# Replacements in a minibinder against RimP

The target is ribosome maturation factor RimP from Bacteroidota.

Target sequence: MDYAKIESAVDNAANDNGAFLVELELKPNNIIVAYVDSDKGLSIDQIKMINRQIESDLDRDVEDFNLTVSSPDLNRPLKIWRQYKKNIGRDLKVKFKDRQEEGMLEKVETDYLVLSIPNKKKSAPNVELEIQFADIAEAKVAIRFKKKF

Starting binder sequence: HSKEEDEEMMEILEMIMKILMKIMEKLKQLYENVAEKSGKGSKKMQELLQYIVFLQHFVNQMMEMVNDMMEELEEEQQ

Here is the predicted structure of the unmutated complex.
């Protein structure tokens, strides 16, 4: 298995079809999940075209592996800067240093993001928190339910 | 919209999200089960895995839409 060759083929196919490579995940039994995404939301037709181009560029019948092209779901941690920009306006749960904060992703800059966090005092304005990317251990889209069981 | 209507809409959106999250969990389990049974380089199994991923993708798109609607509804209630 030539991982660099696979990564290059996926990267090229994603870029040629209006998407970008997020990561490759190696799974047991020679399965590779290629996670790709797009700024405007990935369509099934884009995934099909990406998959077809990879098949053309790699001879999968000769390679001893299975590859699936997938988008990251809401529960998958954000890995690259471009994913953060796509999620501006959504609630994130961010682990950084010894803290965990949850708030709306208001701004994404080169080296940091800004969360808008609800104030404990309901009448007070939201608190803006600047978090350096270098300090982030994990960031995910947060799905909030009013009723917590 | 009235506050009561917004609360009813939120409850419905939350029920939809819970259903979608459960479907996604089952699709992920199905993917792993099928993947575990795959032989190396099996073209039919690869196609089946990709179909499961297409289903996961559709469910995720619905989850993103519902989550955005829930967040938008919360902003209107501020």
């Amino acid at each position: 298995m030539d991982y660099a060759k696979i990564e290059s083929a996926v990267d090229n196919a994603a870029n040629d079809n209006g998407a970008f490579l997020v990561e490759l995940e190696l799974k047991p039994n020679n399965i590779i999940v290629a996670y790709v995404d797009s700024d405007k939301g990935l369509s099934i037709d884009q995934i099909k075209m990406i998959n077809r181009q990879i098949e053309s560029d790699l001879d999968r019948d000769v390679e001893d592996f299975n590859l699936t092209v997938s988008s990251p779901d809401l529960n998958r941690p954000l890995k690259i800067w471009r994913q953060y920009k796509k999620n501006i306006g959504r609630d994130l749960k961010v682990k950084f240093k010894d803290r965990q904060e949850e708030g709306m992703l208001e701004k994404v800059e080169t080296d940091y993001l800004v969360l808008s966090i609800p104030n404990k005092k309901k009448s007070a304005p939201n608190v803006e928190l600047e978090i350096q990317f270098a300090d982030i251990a994990e960031a995910k889209v947060a799905i909030r339910f009013k009723k917590k069981f | 919209h009235s506050k009561e209507e917004d609360e009813e809409m939120m409850e419905i959106l939350e029920m939809i999200m819970k259903i979608l999250m459960k479907i996604m969990e089952k699709l992920k389990q199905l993917y792993e089960n099928v993947a575990e049974k795959s032989g190396k380089g099996s073209k039919k199994m690869q196609e089946l895995l990709q179909y499961i991923v297409f289903l996961q993708h559709f469910v995720n798109q619905m989850m993103e839409m519902v989550n955005d609607m829930m967040e938008e509804l919360e902003e209107e209630q501020q």

Every structure described here, and every gain, loss or absence of change in binding, is estimated by computation rather than measured.

## Step 1: glutamate 14 to aspartate, valine 53 to asparagine

The variant with Asp14 and Asn53 is predicted to be a far weaker binder than the incumbent, which is the starting design. Originally, binder Glu14 rests on target Phe145 and hydrogen-bonds to the target's Lys146 backbone, while binder Val53 lies against target Thr68 and Ser70. The variant cannot be placed reliably. A polar amide may suit valine's snug site poorly, but the two replacements are not separated here.

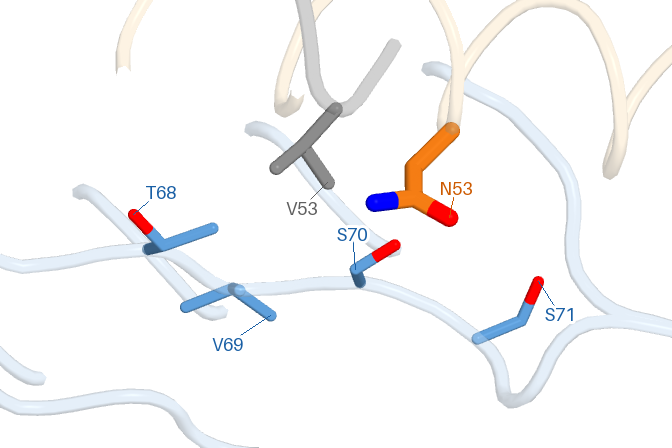
Valine 53 to asparagine near target Thr68 and Ser70, with the old side chain gray, the new one orange and target residues blue. Each close-up shows one of several predicted models, with close polar atoms joined by dashes; the text follows the consensus of the predictions, so the two can differ.

## Step 2: glutamate 14 to aspartate, glutamine 50 to valine, aspartate 68 to glutamate, methionine 70 to serine

The predicted effect of these four replacements on affinity is strongly detrimental. Binder Asp14 keeps glutamate's contacts, and position 70 only grazes target Arg144 before and after. However, binder Val50 cannot make glutamine's hydrogen bond to the target's Val69 backbone, and binder Glu68 loses aspartate's salt bridge with target Arg90. These polar losses are the likeliest causes.

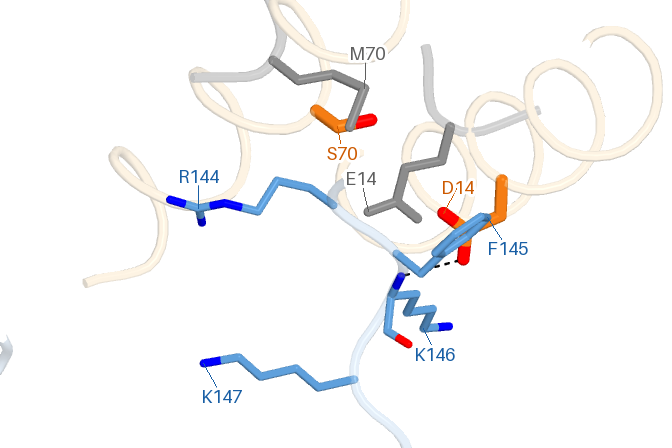
Glutamate 14 to aspartate and methionine 70 to serine, beside target Arg144 to Lys147.

## Step 3: phenylalanine 58 to lysine, methionine 63 to proline

Consider Lys58 with Pro63, a pair that greatly worsens modelled binding. Binder Lys58 gives up a marginal contact with target Ile44. Binder Pro63 retains methionine's contact with target Leu74 and adds Ile143 and Phe145, but the binder shifts, pulling its Lys18 and Met21 off target Phe145. Proline lacks a backbone hydrogen-bond donor and probably distorts the second helix.

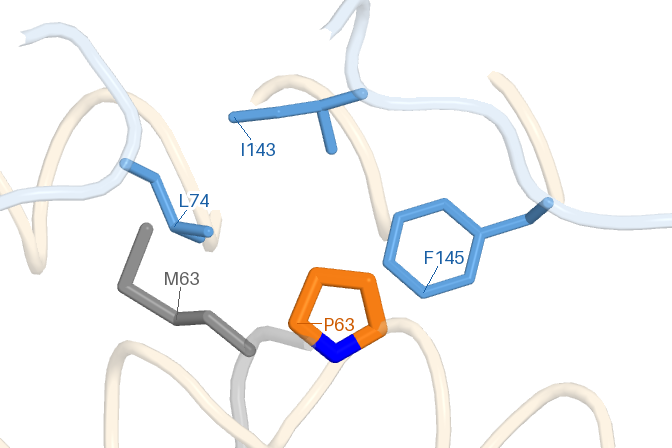
Methionine 63 to proline, with target Leu74, Ile143 and Phe145.

## Step 4: phenylalanine 58 to tyrosine, asparagine 60 to lysine

Adding Tyr58 and Lys60 should make binding essentially no different, and the incumbent stays. Binder Tyr58 sits more firmly on target Ile44. Binder Lys60 trades asparagine's hydrogen bond to the target's Leu74 backbone for bonds to target Ser70 and Ser71 and a salt bridge with Asp73. One set of polar contacts apparently substitutes for another.

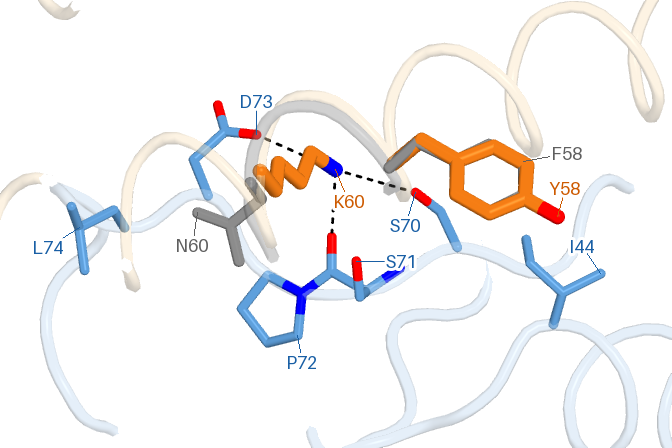
Asparagine 60 to lysine and phenylalanine 58 to tyrosine, with target Ile44 and Ser70 to Leu74.

## Step 5: lysine 40 to glycine, asparagine 60 to leucine

Engineered into the incumbent, Gly40 and Leu60 sharply loosen predicted binding. No dependable complex emerges. The binder's loop residue Lys40 has no persistent target contact to lose, although glycine could make the loop more flexible. Binder Leu60 cannot form the side-chain hydrogen bonds that asparagine and lysine make, which may matter more.

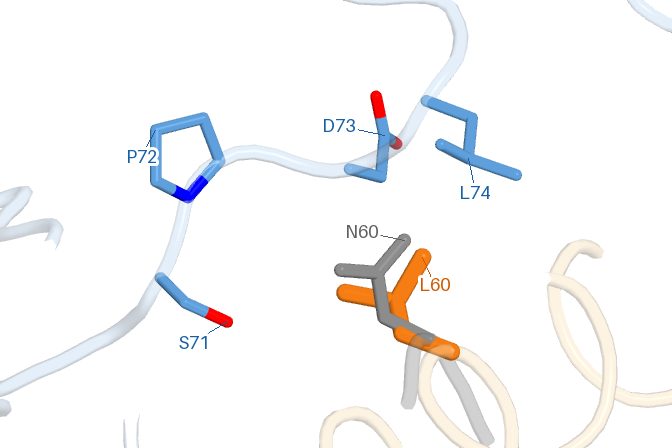
Asparagine 60 to leucine, beside target Ser71 to Leu74.

## Step 6: lysine 18 to histidine, asparagine 60 to aspartate

When His18 and Asp60 are introduced, modelled binding is weakened. Binder His18 preserves lysine's contact with target Phe145 and adds Phe149. Binder Asp60 still bonds to the target's Leu74 backbone, but leaves target Asp73 and approaches target Asp37 as the binder shifts. Repulsion from this acidic neighbourhood is a plausible explanation.

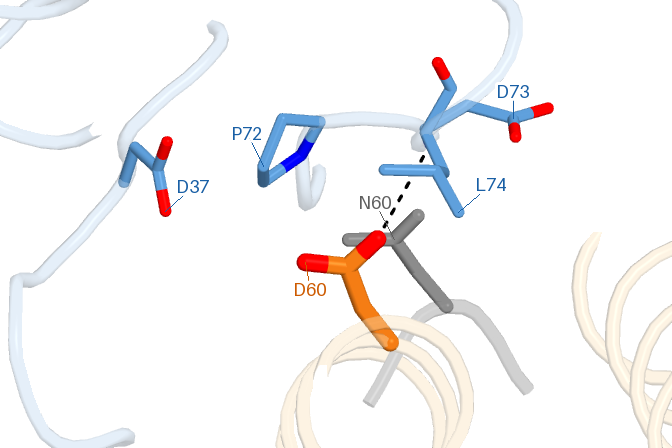
Asparagine 60 to aspartate, with target Asp37, Pro72, Asp73 and Leu74.

## Step 7: leucine 49 to phenylalanine, glutamine 61 to proline

The Phe49 and Pro61 variant is expected to bind far more weakly than the incumbent. Originally, binder Leu49 brushes target Ile31 and Thr68, and binder Gln61 hydrogen-bonds to the target's Leu42 backbone. The variant has no credible placement. Proline within the second helix is again suspect, though the bulkier ring may contribute.

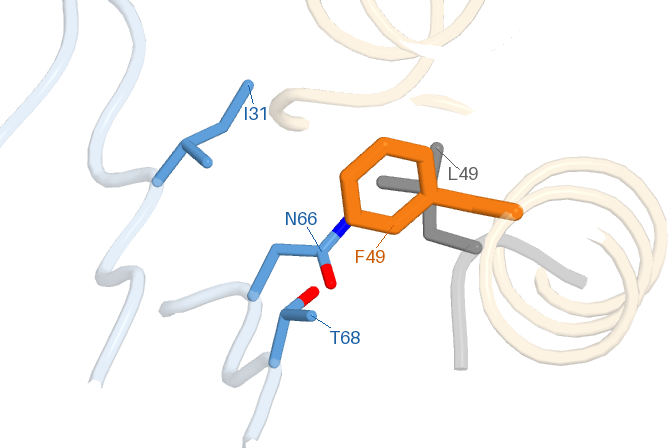
Leucine 49 to phenylalanine, near target Ile31, Asn66 and Thr68.

## Step 8: glutamate 14 to aspartate, glutamine 61 to methionine

No appreciable effect on affinity is expected from Asp14 with Met61, and neither is retained. Binder Asp14 again holds target Phe145 and the Lys146 backbone, while binder Met61 forfeits the hydrogen bond to target Leu42. That bond therefore seems dispensable, and the apparent tolerance of Asp14 points to Asn53 as the liability in step 1.

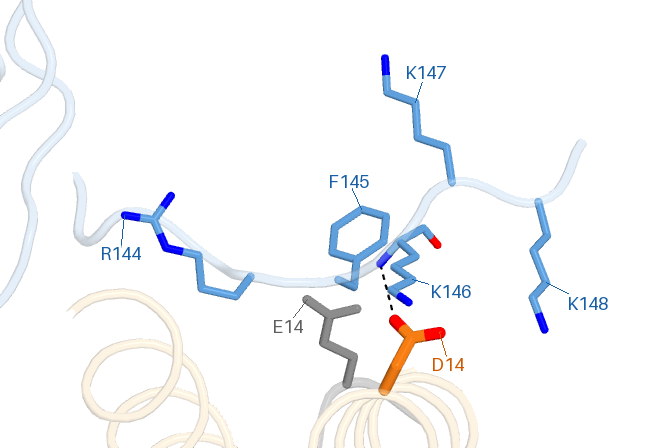
Glutamate 14 to aspartate, beside target Arg144 to Lys148.

## Step 9: glycine 41 to threonine, phenylalanine 54 to tryptophan, methionine 63 to phenylalanine, glutamate 75 to aspartate

Taken together, these replacements worsen predicted binding. Binder Thr41 gains a hydrogen bond to target Asn66, binder Phe63 adds target Ile143, and binder Asp75 loses only a glancing contact. Binder Phe54 covers target Ile44, Ile47 and Lys48, whereas tryptophan misses Ile47, perhaps because it is too large to seat there. Binder Glu14 also loses its hold on target Phe145 and Lys146, so the cause remains uncertain.

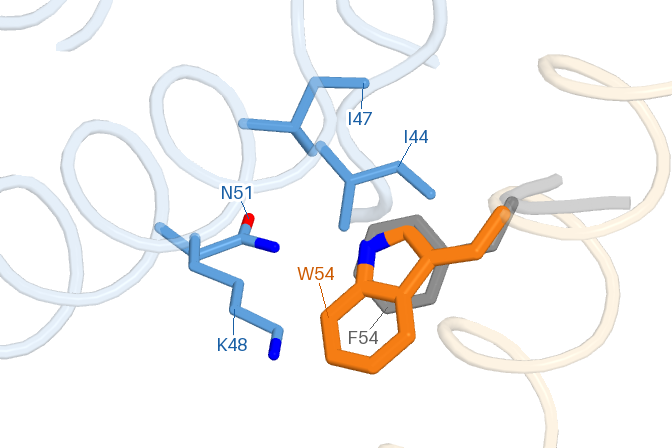
Phenylalanine 54 to tryptophan, against target Ile44, Ile47, Lys48 and Asn51.

## Step 10: serine 42 to aspartate, asparagine 67 to tyrosine

Adding Asp42 and Tyr67 should make binding tighter, and this variant becomes the incumbent. Binder position 42 only skims target Asn66 in either form. Binder Asn67 scarcely reaches the target, but tyrosine lies against target Leu74, Arg90, Val141 and Ile143 and hydrogen-bonds to the Asp91 backbone. A ring with a polar tip suits a greasy patch with a polar rim, making Tyr67 the probable source of the gain.

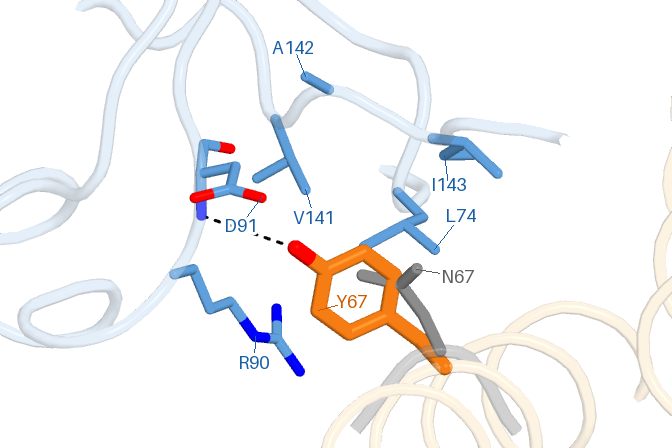
Asparagine 67 to tyrosine, among target Leu74, Arg90, Asp91 and Val141 to Ile143.

## Step 11: glutamate 14 to leucine, asparagine 60 to tyrosine, glutamine 61 to tyrosine, glutamate 64 to lysine

Built into the incumbent, these replacements drastically loosen computed binding. With no trustworthy complex, only the old contacts can guide interpretation. Binder Leu14 cannot keep the hydrogen bond to target Lys146, and binder Lys64 puts a positive charge where glutamate pairs with target Arg90. The two tyrosines may also crowd target Leu42, Asp73 and Leu74.

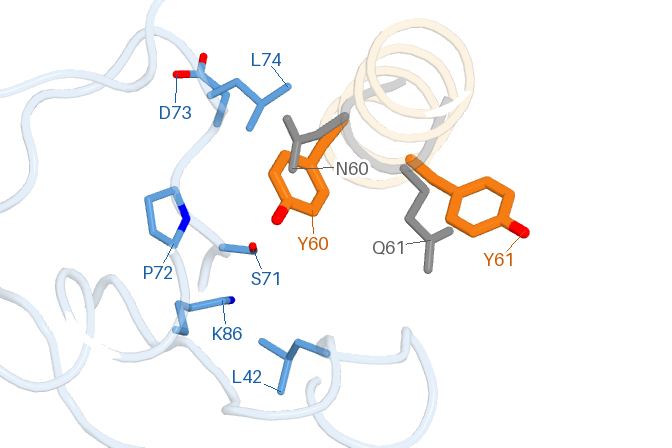
Asparagine 60 and glutamine 61 to tyrosine, near target Leu42, Ser71 to Leu74 and Lys86.

## Step 12: alanine 35 to arginine, tyrosine 67 to histidine

With Arg35 and His67 introduced, predicted binding is weakened. Binder Arg35 reaches target Ile31 better than alanine does, but brings its charge close to target Lys27. Binder His67 keeps target Leu74, Val141 and Ile143 yet loses Arg90 and the Asp91 hydrogen bond, presumably because it is shorter than tyrosine. Either change could be responsible.

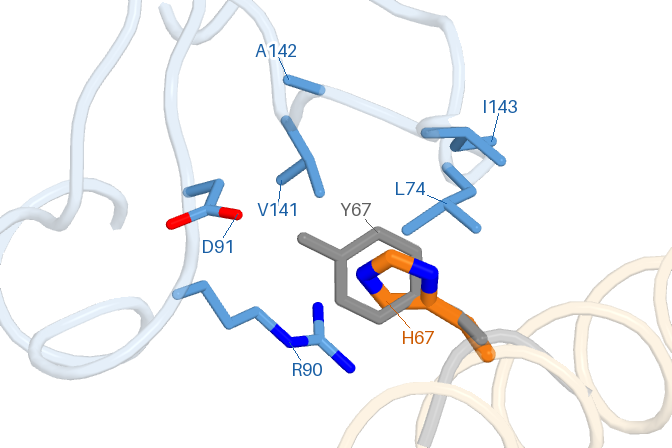
Tyrosine 67 to histidine, among target Leu74, Arg90, Asp91 and Val141 to Ile143.

## Step 13: lysine 28 to histidine, glycine 39 to glutamate, leucine 49 to methionine, valine 53 to alanine

This variant is predicted to be a stronger binder than the incumbent and succeeds it. Binder His28 replaces a salt bridge to target Asp73 with a hydrogen bond, and binder Glu39, like glycine, only grazes target Asn66. Flexible binder Met49 settles on target Ile31, which leucine does not engage in the incumbent. Binder Ala53 keeps valine's contact with target Ser70 using less bulk. A closer fit against the target's strands is plausible, but no replacement can be credited alone.

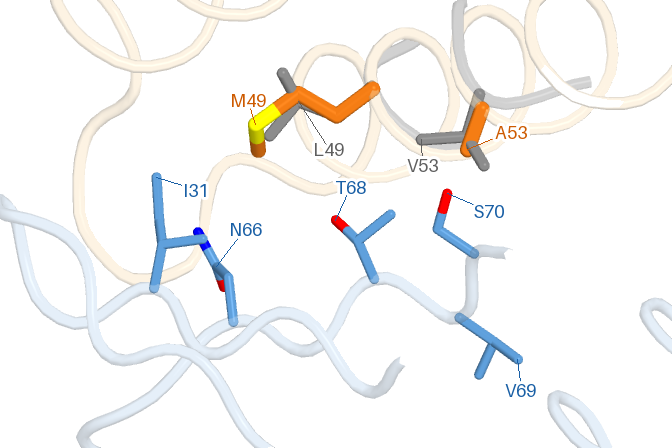
Valine 53 to alanine and leucine 49 to methionine, with target Ile31, Asn66 and Thr68 to Ser70.

## Step 14: lysine 40 to proline, methionine 45 to aspartate

The computed effect of Pro40 with Asp45 on affinity is beneficial, and both pass into the incumbent. Binder Pro40 gives up the salt bridge that lysine by now makes with target Asp64 and rests on target Asn29 and Asn30. Binder Asp45, replacing a methionine without lasting contacts, just reaches target Asn66. The backbones of binder Ser38, Glu39 and Gly41 gain hydrogen bonds to target Asn29, Asn66 and Phe65, respectively. Proline may hold this loop in a shape that matches the target.

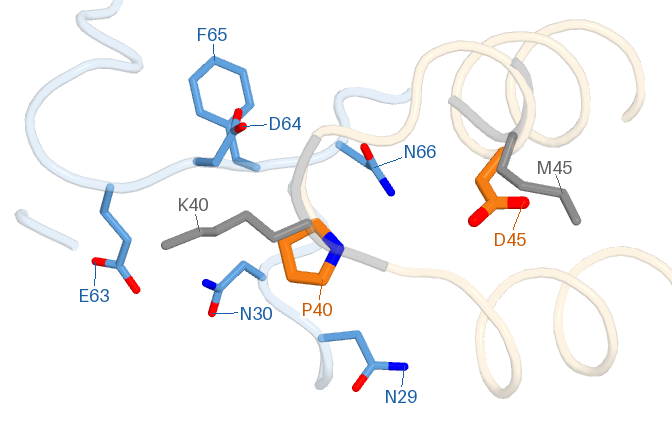
Lysine 40 to proline and methionine 45 to aspartate, with target Asn29, Asn30 and Glu63 to Asn66.

## Step 15: glutamate 32 to aspartate, tyrosine 51 to glutamate

Consider Asp32 with Glu51, which leaves modelled binding about the same and is not carried forward. The shorter binder Asp32 loses the salt bridge with target Lys27, suggesting that this bridge contributes little. Binder position 51 makes no sustained target contact with either side chain.

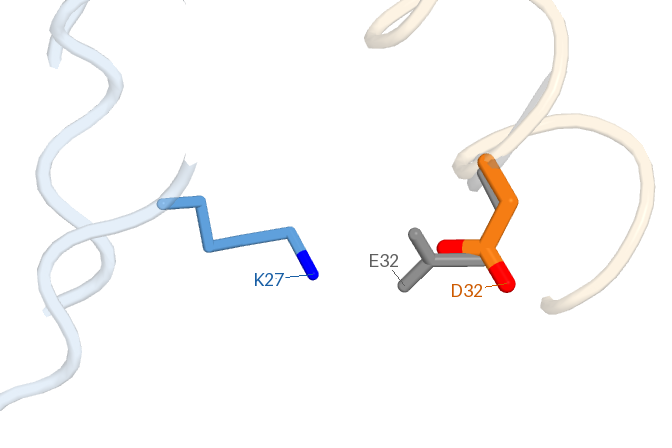
Glutamate 32 to aspartate, beside target Lys27.

## Step 16: methionine 49 to phenylalanine, methionine 63 to phenylalanine

Adding Phe49 and Phe63 should make binding weaker. Binder Phe49 keeps methionine's contacts with target Ile31 and Asn66, and binder Phe63 adds target Ile143 to Leu74. Meanwhile, binder Met21 loses target Ile143 and binder Pro40 loses target Asn29. The rigid rings may displace their neighbours, though the contacts do not clearly explain the decline.

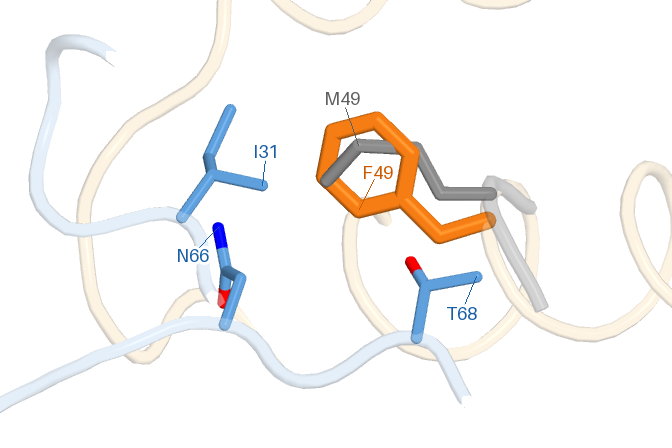
Methionine 49 to phenylalanine, with target Ile31, Asn66 and Thr68.

## Step 17: glutamate 39 to lysine, phenylalanine 54 to leucine

Engineered into the incumbent, Lys39 and Leu54 roughly preserve predicted binding, and the incumbent stays. Binder position 39 bonds to target Asn66 through its backbone, which probably explains why reversing its charge is tolerated. Binder Leu54 loses target Lys48 but still covers Ile44 and Ile47, apparently the important part of this patch.

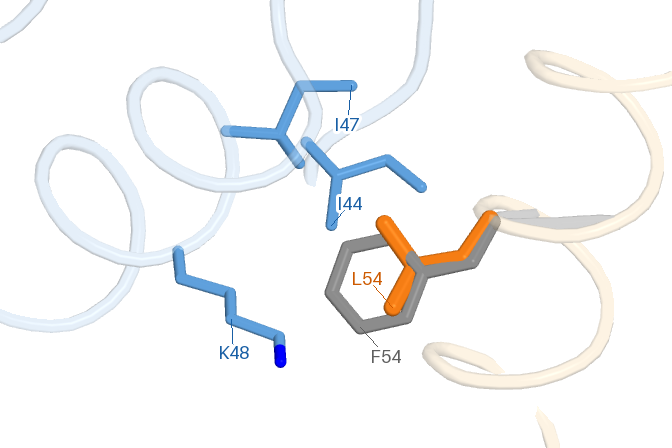
Phenylalanine 54 to leucine, against target Ile44, Ile47 and Lys48.

## The final design

The best design comes from step 14 and is predicted to bind far better than the start, with a confidently modelled interface. It carries His28, Glu39, Pro40, Asp42, Asp45, Met49, Ala53 and Tyr67.

Final binder sequence: HSKEEDEEMMEILEMIMKILMKIMEKLHQLYENVAEKSEPGDKKDQELMQYIAFLQHFVNQMMEMVYDMMEELEEEQQ

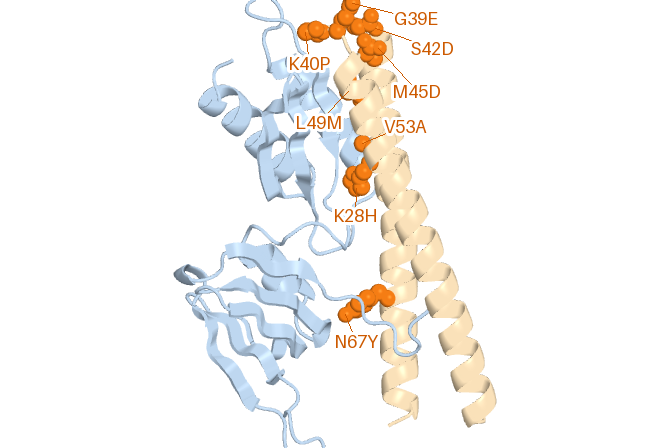
The final complex, with the target pale blue, the binder pale orange and side chains that differ from the start as orange spheres.

## What RimP wants from a binder

The predictions favor a continuous second helix carrying most of the interface. Binder position 67 suits tyrosine, which spans the hydrophobic patch around target Leu74 and reaches the Asp91 backbone. Position 54 suits phenylalanine or leucine over target Ile44 and Ile47, next to binder His57. Methionine is favored at binder positions 49 and 63, and a small nonpolar residue at 53.

The favored polar contacts join binder Gln50 to the target's Val69 backbone, binder Asn60 or Lys60 to the target's Ser70 to Leu74 stretch, and binder Glu64 and Asp68 to target Arg90. On the first helix, binder Met17, Lys18 and Met21 cover target Phe145, while either acid at position 14 bonds to the target's Lys146 backbone. In the connecting loop, the models favor binder Pro40 with its neighbours' backbones bonded to the target.

The predictions disfavor proline within the second helix, asparagine at binder position 53, acidic or bulky hydrophobic residues at 60, phenylalanine at 49 or 63, tryptophan at 54, and positive charges facing target Lys27 or Arg90. Because every step combines replacements, these preferences remain inferences.